Interviewer: The target is acetolactate synthase from Roseobacteraceae, possibly a single domain: MLALTSPALAVDVPSGQPVELQEVLVDNLGTETWLRFRFIAPRIAREWGEIGFADAEPDMVHLCETLALPYIAEYGLKGEVIVISLADRATEFGVADPDATQFFEAYRPVDNTCIWEGL

The starting nanobody, numbered sequentially, is: QVQLQESGGGLVQPGGSLRLSCAASGFTLGDYYLYWVRQAPEKGLEWVSAIYTYGDDTYYKDSVKGRFTVSRDNAKNTLYLQMNSLKPEDAAQYYCATMNFQDEFPAYRGQGTQVTVSS

Here is the predicted structure of the unmutated complex.
Amino acid sequence: MLALTSPALAVDVPSGQPVELQEVLVDNLGTETWLRFRFIAPRIAREWGEIGFADAEPDMVHLCETLALPYIAEYGLKGEVIVISLADRATEFGVADPDATQFFEAYRPVDNTCIWEGL
Amino acid sequence: QVQLQESGGGLVQPGGSLRLSCAASGFTLGDYYLYWVRQAPEKGLEWVSAIYTYGDDTYYKDSVKGRFTVSRDNAKNTLYLQMNSLKPEDAAQYYCATMNFQDEFPAYRGQGTQVTVSS
């Protein structure tokens, strides 16, 4: 493994924007475990960024299928739901940050695809 | 207690217009990311439109862009979807849904309102 600054710089997304993985959280909600993949995507920033939700939504599906699913298999993680989140800056999970731009979606893995949960 | 109540659905001819409303209680719309989502009979959920709550940034699926307009009235705590130039393929149950940014959790969905387009 080369000691690169971030694997996210090598990960292509449909919009072409830069995306970097901030952290992965295992969130036990009682009946289900949710696996949260939290990314930094500076170009979604609402004041100056050029990437809106319509461009970012396909990026999130792509990250689920090409990054999250392999990560889950490699590290033997167990969970029923994958959450992909993008923020224009590093944010603390569970803490409101109204200056940050955030998008996120929840998926259920079916085979090697991520099926949008819709809620 | 958070509640969402959709209204404004009905029967319309192709090319016609409807305005859907989503009245929110128990939270302030300006604190949440909001979706319009639809489900045709025997099909999965499809996001249609979104509005980012910290600004008036709006997003649309390509199939409705130029025809649908999402908006909000913060004084009435209500989200709207203006649907123009309706097509038979727009017929579906329409839901509004909210997202909690700090916990990255899809929070609530209403019961929906039916849109029927007769040809």

Designer: All structures and binding outcomes here are computed, not measured.

Interviewer: Binder Glu104 forms a salt bridge with target Arg38 and hydrogen-bonds to Arg36 and Ser85, while binder Pro106 rests on target Trp34 and Leu119. Is E104G+P106L better, worse or equivalent?

Designer: A far worse binder, by prediction. No reliable pose emerges. Losing the glutamate's polar bonds could explain that, but the mutations aren't separated.

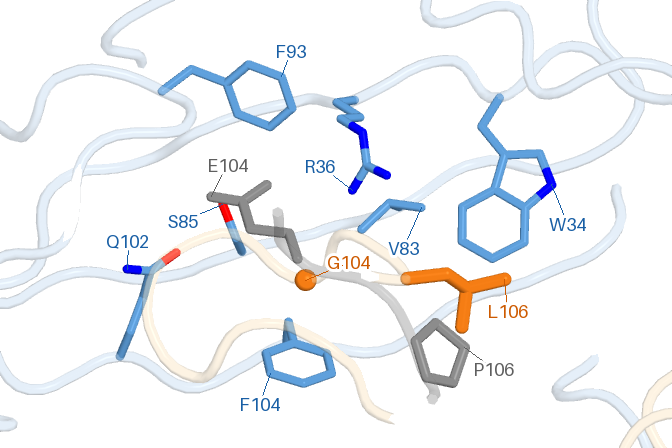
E104G+P106L near target Trp34, Arg36 and Ser85, with old side chains gray, new ones orange and target residues blue. Here and below, any dashes link polar atoms that lie close in one sampled model; the discussion ignores those that don't recur across predictions.

Interviewer: Binder Tyr35 touches target Phe53 and Trp116 and hydrogen-bonds to Glu105. Does binding survive Y35N+E104W, which also replaces that glutamate?

Designer: No, predicted binding weakens sharply, and the placement is again uncertain. Asparagine has less reach and tryptophan has no charge to pair with target Arg38, so either may contribute.

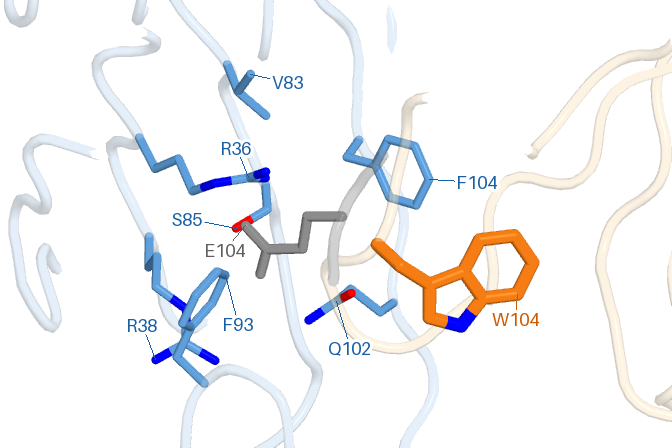
E104W near target Arg36, Arg38 and Ser85.

Interviewer: Binder Met99, in CDR3, lies against target Phe104. Does M99K weaken the interaction?

Designer: No, the modelled interaction tightens. Lysine keeps that contact, hydrogen-bonds to the same residue's backbone and forms a salt bridge with target Glu105. A long chain with a positive tip seems to suit neighbouring aromatic and acidic residues. This mutant becomes the reference.

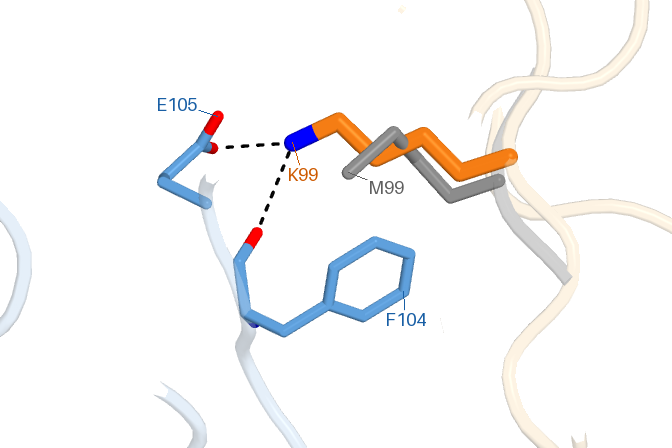
M99K beside target Phe104 and Glu105.

Interviewer: T28D+K99F replaces that lysine along with binder Thr28, a CDR1 residue without lasting target contact. What is the impact?

Designer: Predicted binding strength decreases greatly. There is no dependable pose to inspect, but phenylalanine cannot supply the lysine's polar bonds, which makes it the likelier cause.

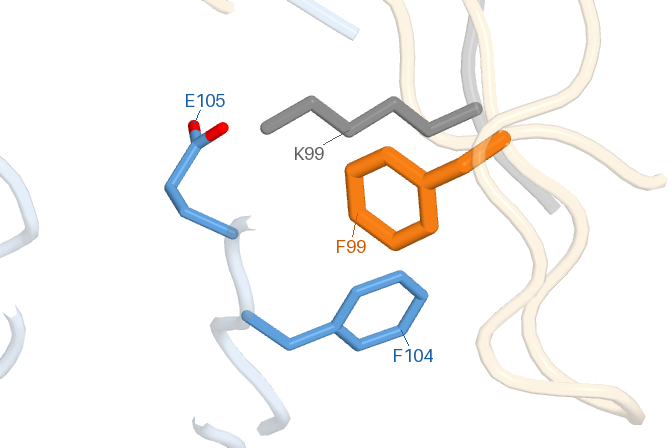
K99F beside target Phe104 and Glu105.

Interviewer: Binder Phe105 touches target Leu29 and Trp34, next to binder Glu104 and its salt bridge. What's the outcome of E104P+F105P?

Designer: A reduction in predicted binding. Binder Pro104 only grazes target Asp27 and Arg36, binder Pro105 finds no regular partner, and a backbone bond to target Gly94 disappears. Consecutive prolines probably distort CDR3 as well as removing useful side chains.

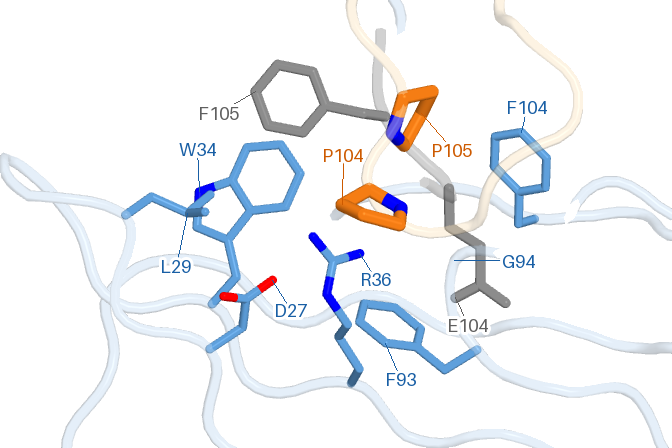
E104P+F105P near target Asp27, Leu29, Trp34 and Arg36.

Interviewer: In CDR2, Tyr52 touches target Thr101 and bonds to the backbone of target Gln102, while binder Tyr54 meets target Pro98. How does Y52S+Y54T compare?

Designer: It is predicted to bind worse. Neither replacement keeps a steady contact. Both still carry hydroxyls, but they appear too short to reach the surface the tyrosines cover.

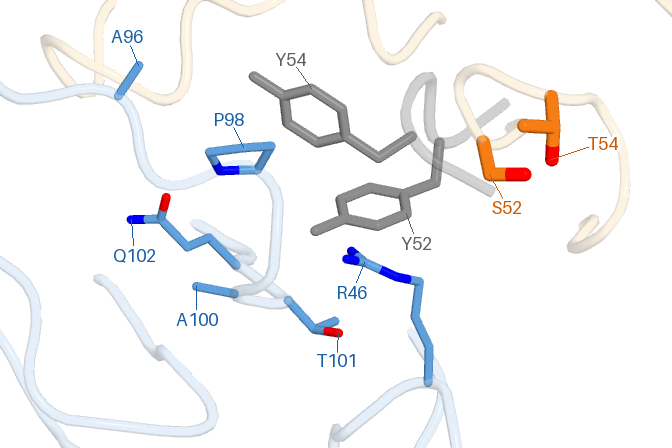
Y52S+Y54T near target Pro98, Thr101 and Gln102.

Interviewer: In the reference's CDR1, Tyr33 brushes target Phe53, and binder Tyr35 meets target Trp116 and the Gly118 backbone. Does binding survive Y33D+Y35K intact?

Designer: No, it weakens in the prediction. Binder Asp33 hardly reaches target Gln102, though binder Lys35 gains a salt bridge with target Glu105. That pairing apparently cannot make up for losing the two rings.

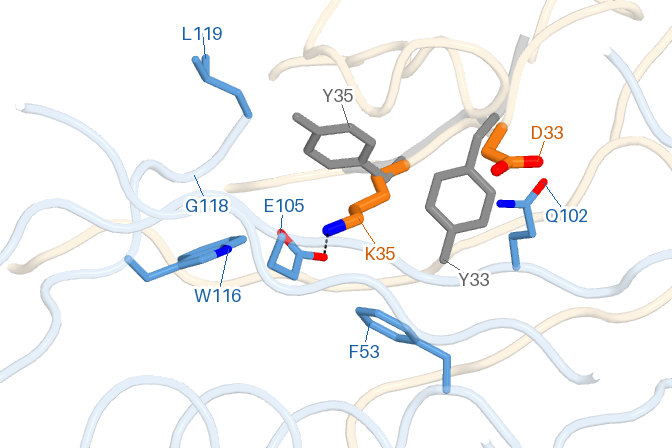
Y33D+Y35K near target Phe53, Glu105 and Trp116.

Interviewer: Does Y52N alone, replacing the ring against target Thr101, weaken the interaction?

Designer: Yes, the computed interaction weakens. Asparagine only skims target Arg46, and binder Tyr54 leaves target Pro98. Binder Asp56 and Asp57 gain salt bridges to that arginine, yet the tyrosine seems more valuable, perhaps because it seats the loop.

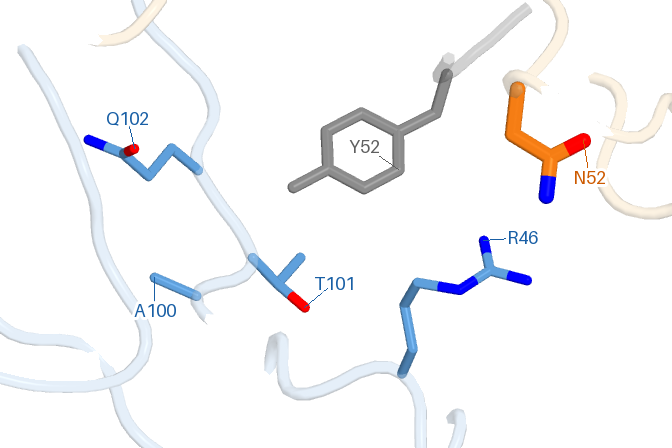
Y52N near target Arg46, Thr101 and Gln102.

Interviewer: Binder Gln102 lies along target Gly94, Val95 and Ala96, and binder Lys99 pairs with target Glu105. How does K99F+Q102S affect binding strength?

Designer: It drops steeply in the prediction, leaving no trustworthy pose. Both mutants containing K99F fare badly, which points to the lysine without isolating it.

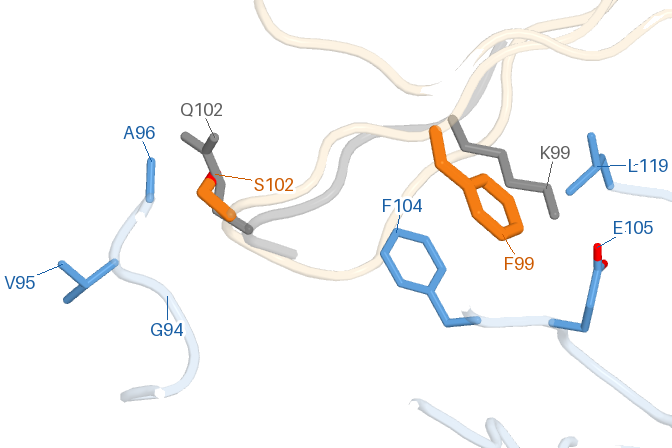
K99F+Q102S near target Gly94, Ala96, Phe104 and Glu105.

Interviewer: Binder Gln102 also bonds backbone to backbone with target Gly94, and binder Phe105 covers target Leu29 and Trp34. What comes of Q102E+F105T?

Designer: A predicted improvement. Binder Glu102 preserves the backbone bond, while binder Thr105 stays against target Trp34 and adds a hydrogen bond to Arg36. Elsewhere, binder Tyr54 and Glu104 gain bonds to target Arg46 and Gln102, respectively. A small hydroxyl side chain may suit this partly polar patch, though the credit belongs to the pair. Both mutations join M99K in the reference.

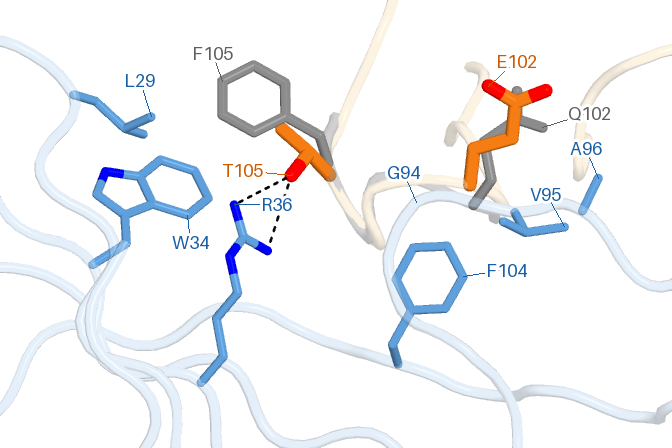
Q102E+F105T near target Trp34, Arg36 and Gly94.

Interviewer: Binder Tyr35 now only grazes target Gly118 and Leu119, as binder Asn100 does target Phe104. Is Y35W+N100F better, worse or equivalent?

Designer: Far worse, as modelled. Binder Trp35 reaches target Phe53, but binder Phe100 adds little. Those two recently gained bonds to target Arg46 and Gln102 vanish, and binder Tyr59 leaves target Phe103. The extra bulk may unsettle the surrounding fit.

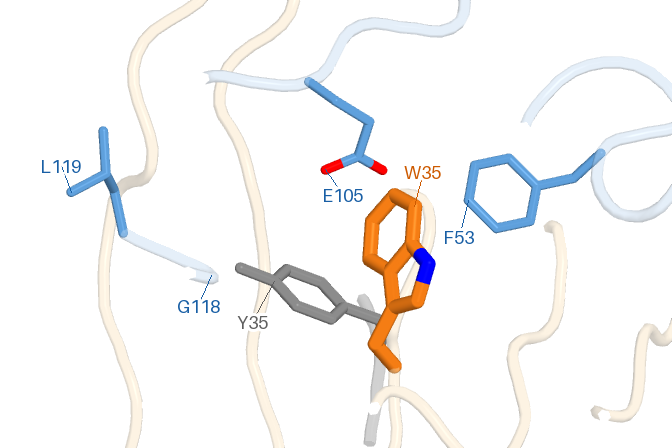
Y35W near target Phe53, Gly118 and Leu119.

Interviewer: Binder Glu104 bonds with target Arg36, Arg38, Ser85 and Gln102, and also touches target Phe93 and Phe104. Does binding survive E104Y intact?

Designer: No, predicted binding weakens greatly. The pose shifts, with tyrosine lying along target Phe104, Glu105 and Ala106. It makes new hydrogen bonds, but binder Tyr52 loses target Arg46 and Thr101. This single mutation suggests that the glutamate's polar network helps position the whole nanobody.

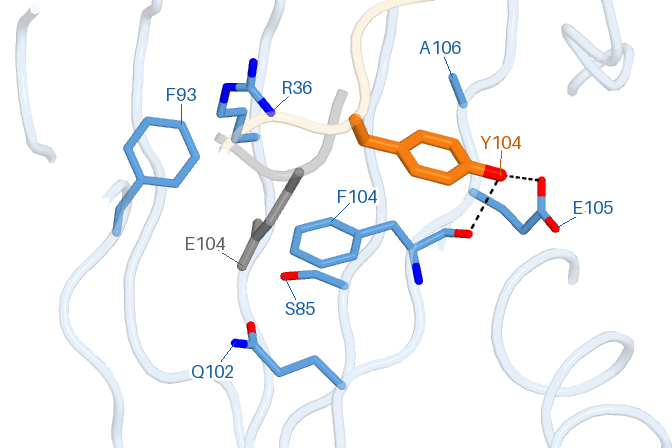
E104Y near target Ser85, Phe104, Glu105 and Ala106.

Interviewer: Binder Tyr52 contacts target Arg46 and the stretch from Ala100 to Phe103, and binder Pro106 meets target Trp34 and Leu119. Does Y52N+P106L weaken the interaction?

Designer: Yes, it is expected to. Binder Leu106 finds target Phe104, Glu117 and Leu119, but the asparagine holds no contact and binder Thr105 leaves target Trp34. Y52N is already unfavorable alone, so the leucine's own effect remains unclear.

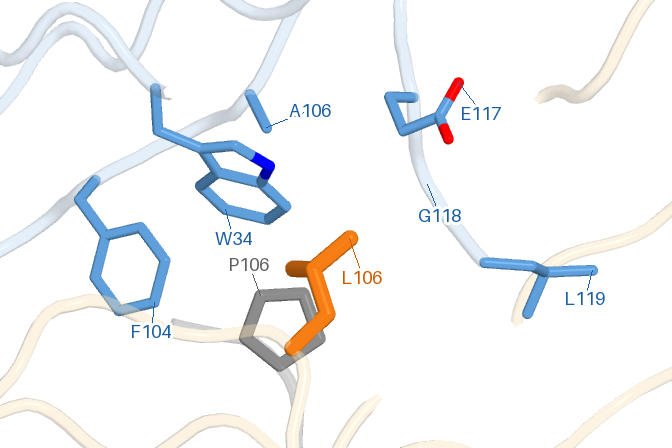
P106L near target Trp34, Phe104, Glu117 and Leu119.

Interviewer: Binder Lys99 and Glu104 form salt bridges with target Glu105 and Arg38, respectively. What is the impact of K99R+E104F?

Designer: Computed binding strength decreases greatly. In a shifted pose, the new arginine bonds to the backbone of target Glu117 and Gly118, and the phenylalanine lies along target Phe104 to Ala106. The resemblance to E104Y implicates the lost glutamate, so arginine cannot be judged separately.

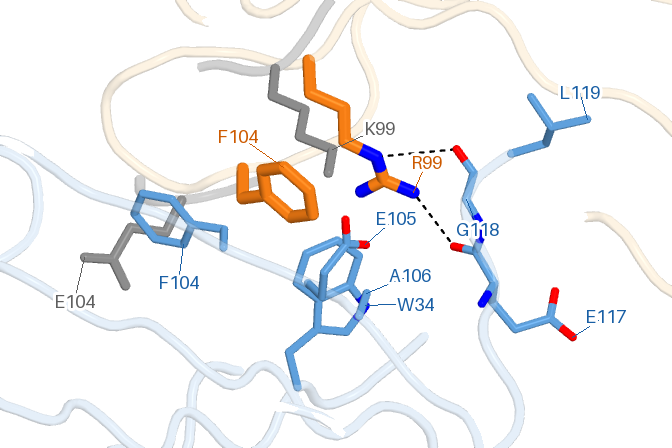
K99R+E104F near target Phe104, Glu105, Glu117 and Gly118.

Interviewer: Binder Asn100 lightly touches target Phe104, and binder Asp103 bonds through its backbone to target Arg36. What's the outcome of N100D+D103T?

Designer: An improvement in predicted binding, and this becomes the reference. Both positions keep their contacts, and binder Tyr52 even loses a hydrogen bond to target Arg46, so the contacts don't explain the gain.

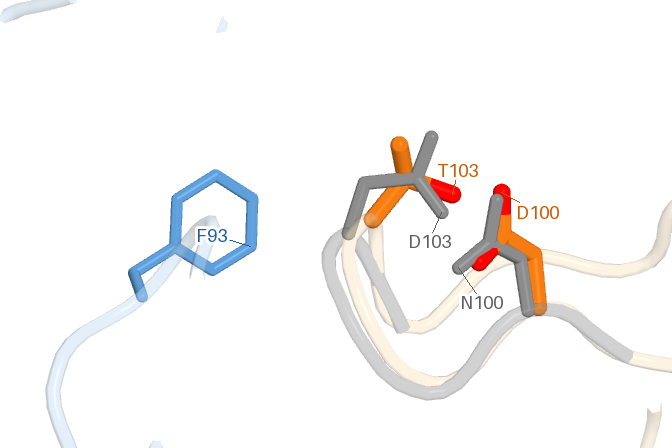
N100D+D103T with target Phe93.

Interviewer: Binder Thr103 holds that backbone bond, while binder Thr105 touches target Trp34 and bonds to Arg36. How would you rate T103F+T105V?

Designer: About equivalent in predicted binding, so the reference stays. The phenylalanine keeps the backbone bond and adds contact with target Phe93 and Gly94. Valine retains target Trp34 but loses the hydrogen bond, and bonds to target Arg46 and Gln102 also go. Gains and losses plausibly cancel.

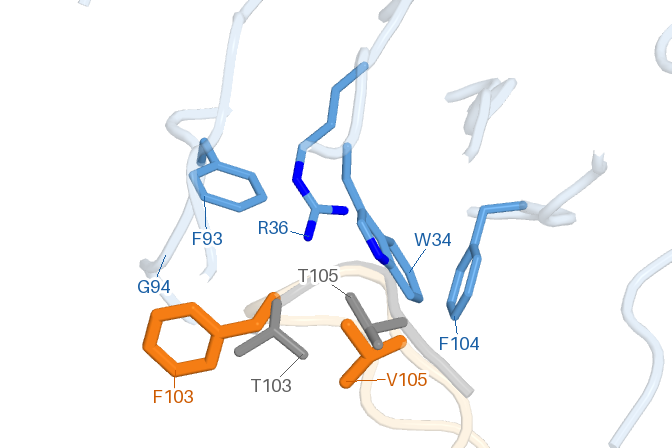
T103F+T105V near target Trp34, Arg36, Phe93 and Gly94.

Interviewer: Which design ranks highest overall?

Designer: The one carrying M99K+N100D+Q102E+D103T+F105T, predicted to bind far better than the start: QVQLQESGGGLVQPGGSLRLSCAASGFTLGDYYLYWVRQAPEKGLEWVSAIYTYGDDTYYKDSVKGRFTVSRDNAKNTLYLQMNSLKPEDAAQYYCATKDFETETPAYRGQGTQVTVSS

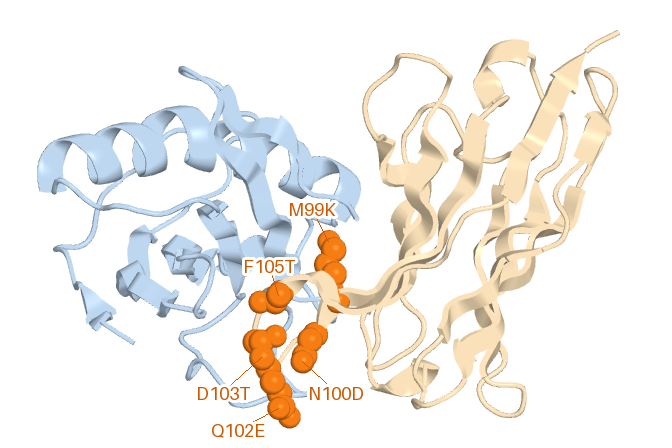
The final complex, with the target pale blue, the binder pale orange and side chains that differ from the start as orange spheres.

Interviewer: What does this target want from a binder?

Designer: The predictions favor two complementary charges in CDR3: Lys99 facing target Glu105, and binder Glu104 facing target Arg38 and Ser85. They also favor tyrosine at binder position 52, long enough to reach target Thr101 and Gln102.

Binder positions 102 and 103 hydrogen-bond through their backbones and seem more tolerant. In the binder, Glu102 with Thr105, and Asp100 with Thr103, are favored as pairs. Binder Tyr35, Val37, Leu45, Trp47 and Tyr59 cover the hydrophobic surface around target Phe53, Trp116 and Leu119, although of these only position 35 is varied.

The predictions argue against an aromatic ring at binder position 104 or a short side chain at 52. On evidence from paired mutations only, they also discourage phenylalanine at 99, consecutive prolines at 104 and 105, and replacing Tyr35. A new contact appears to be worth little when it costs the bonds that position the nanobody.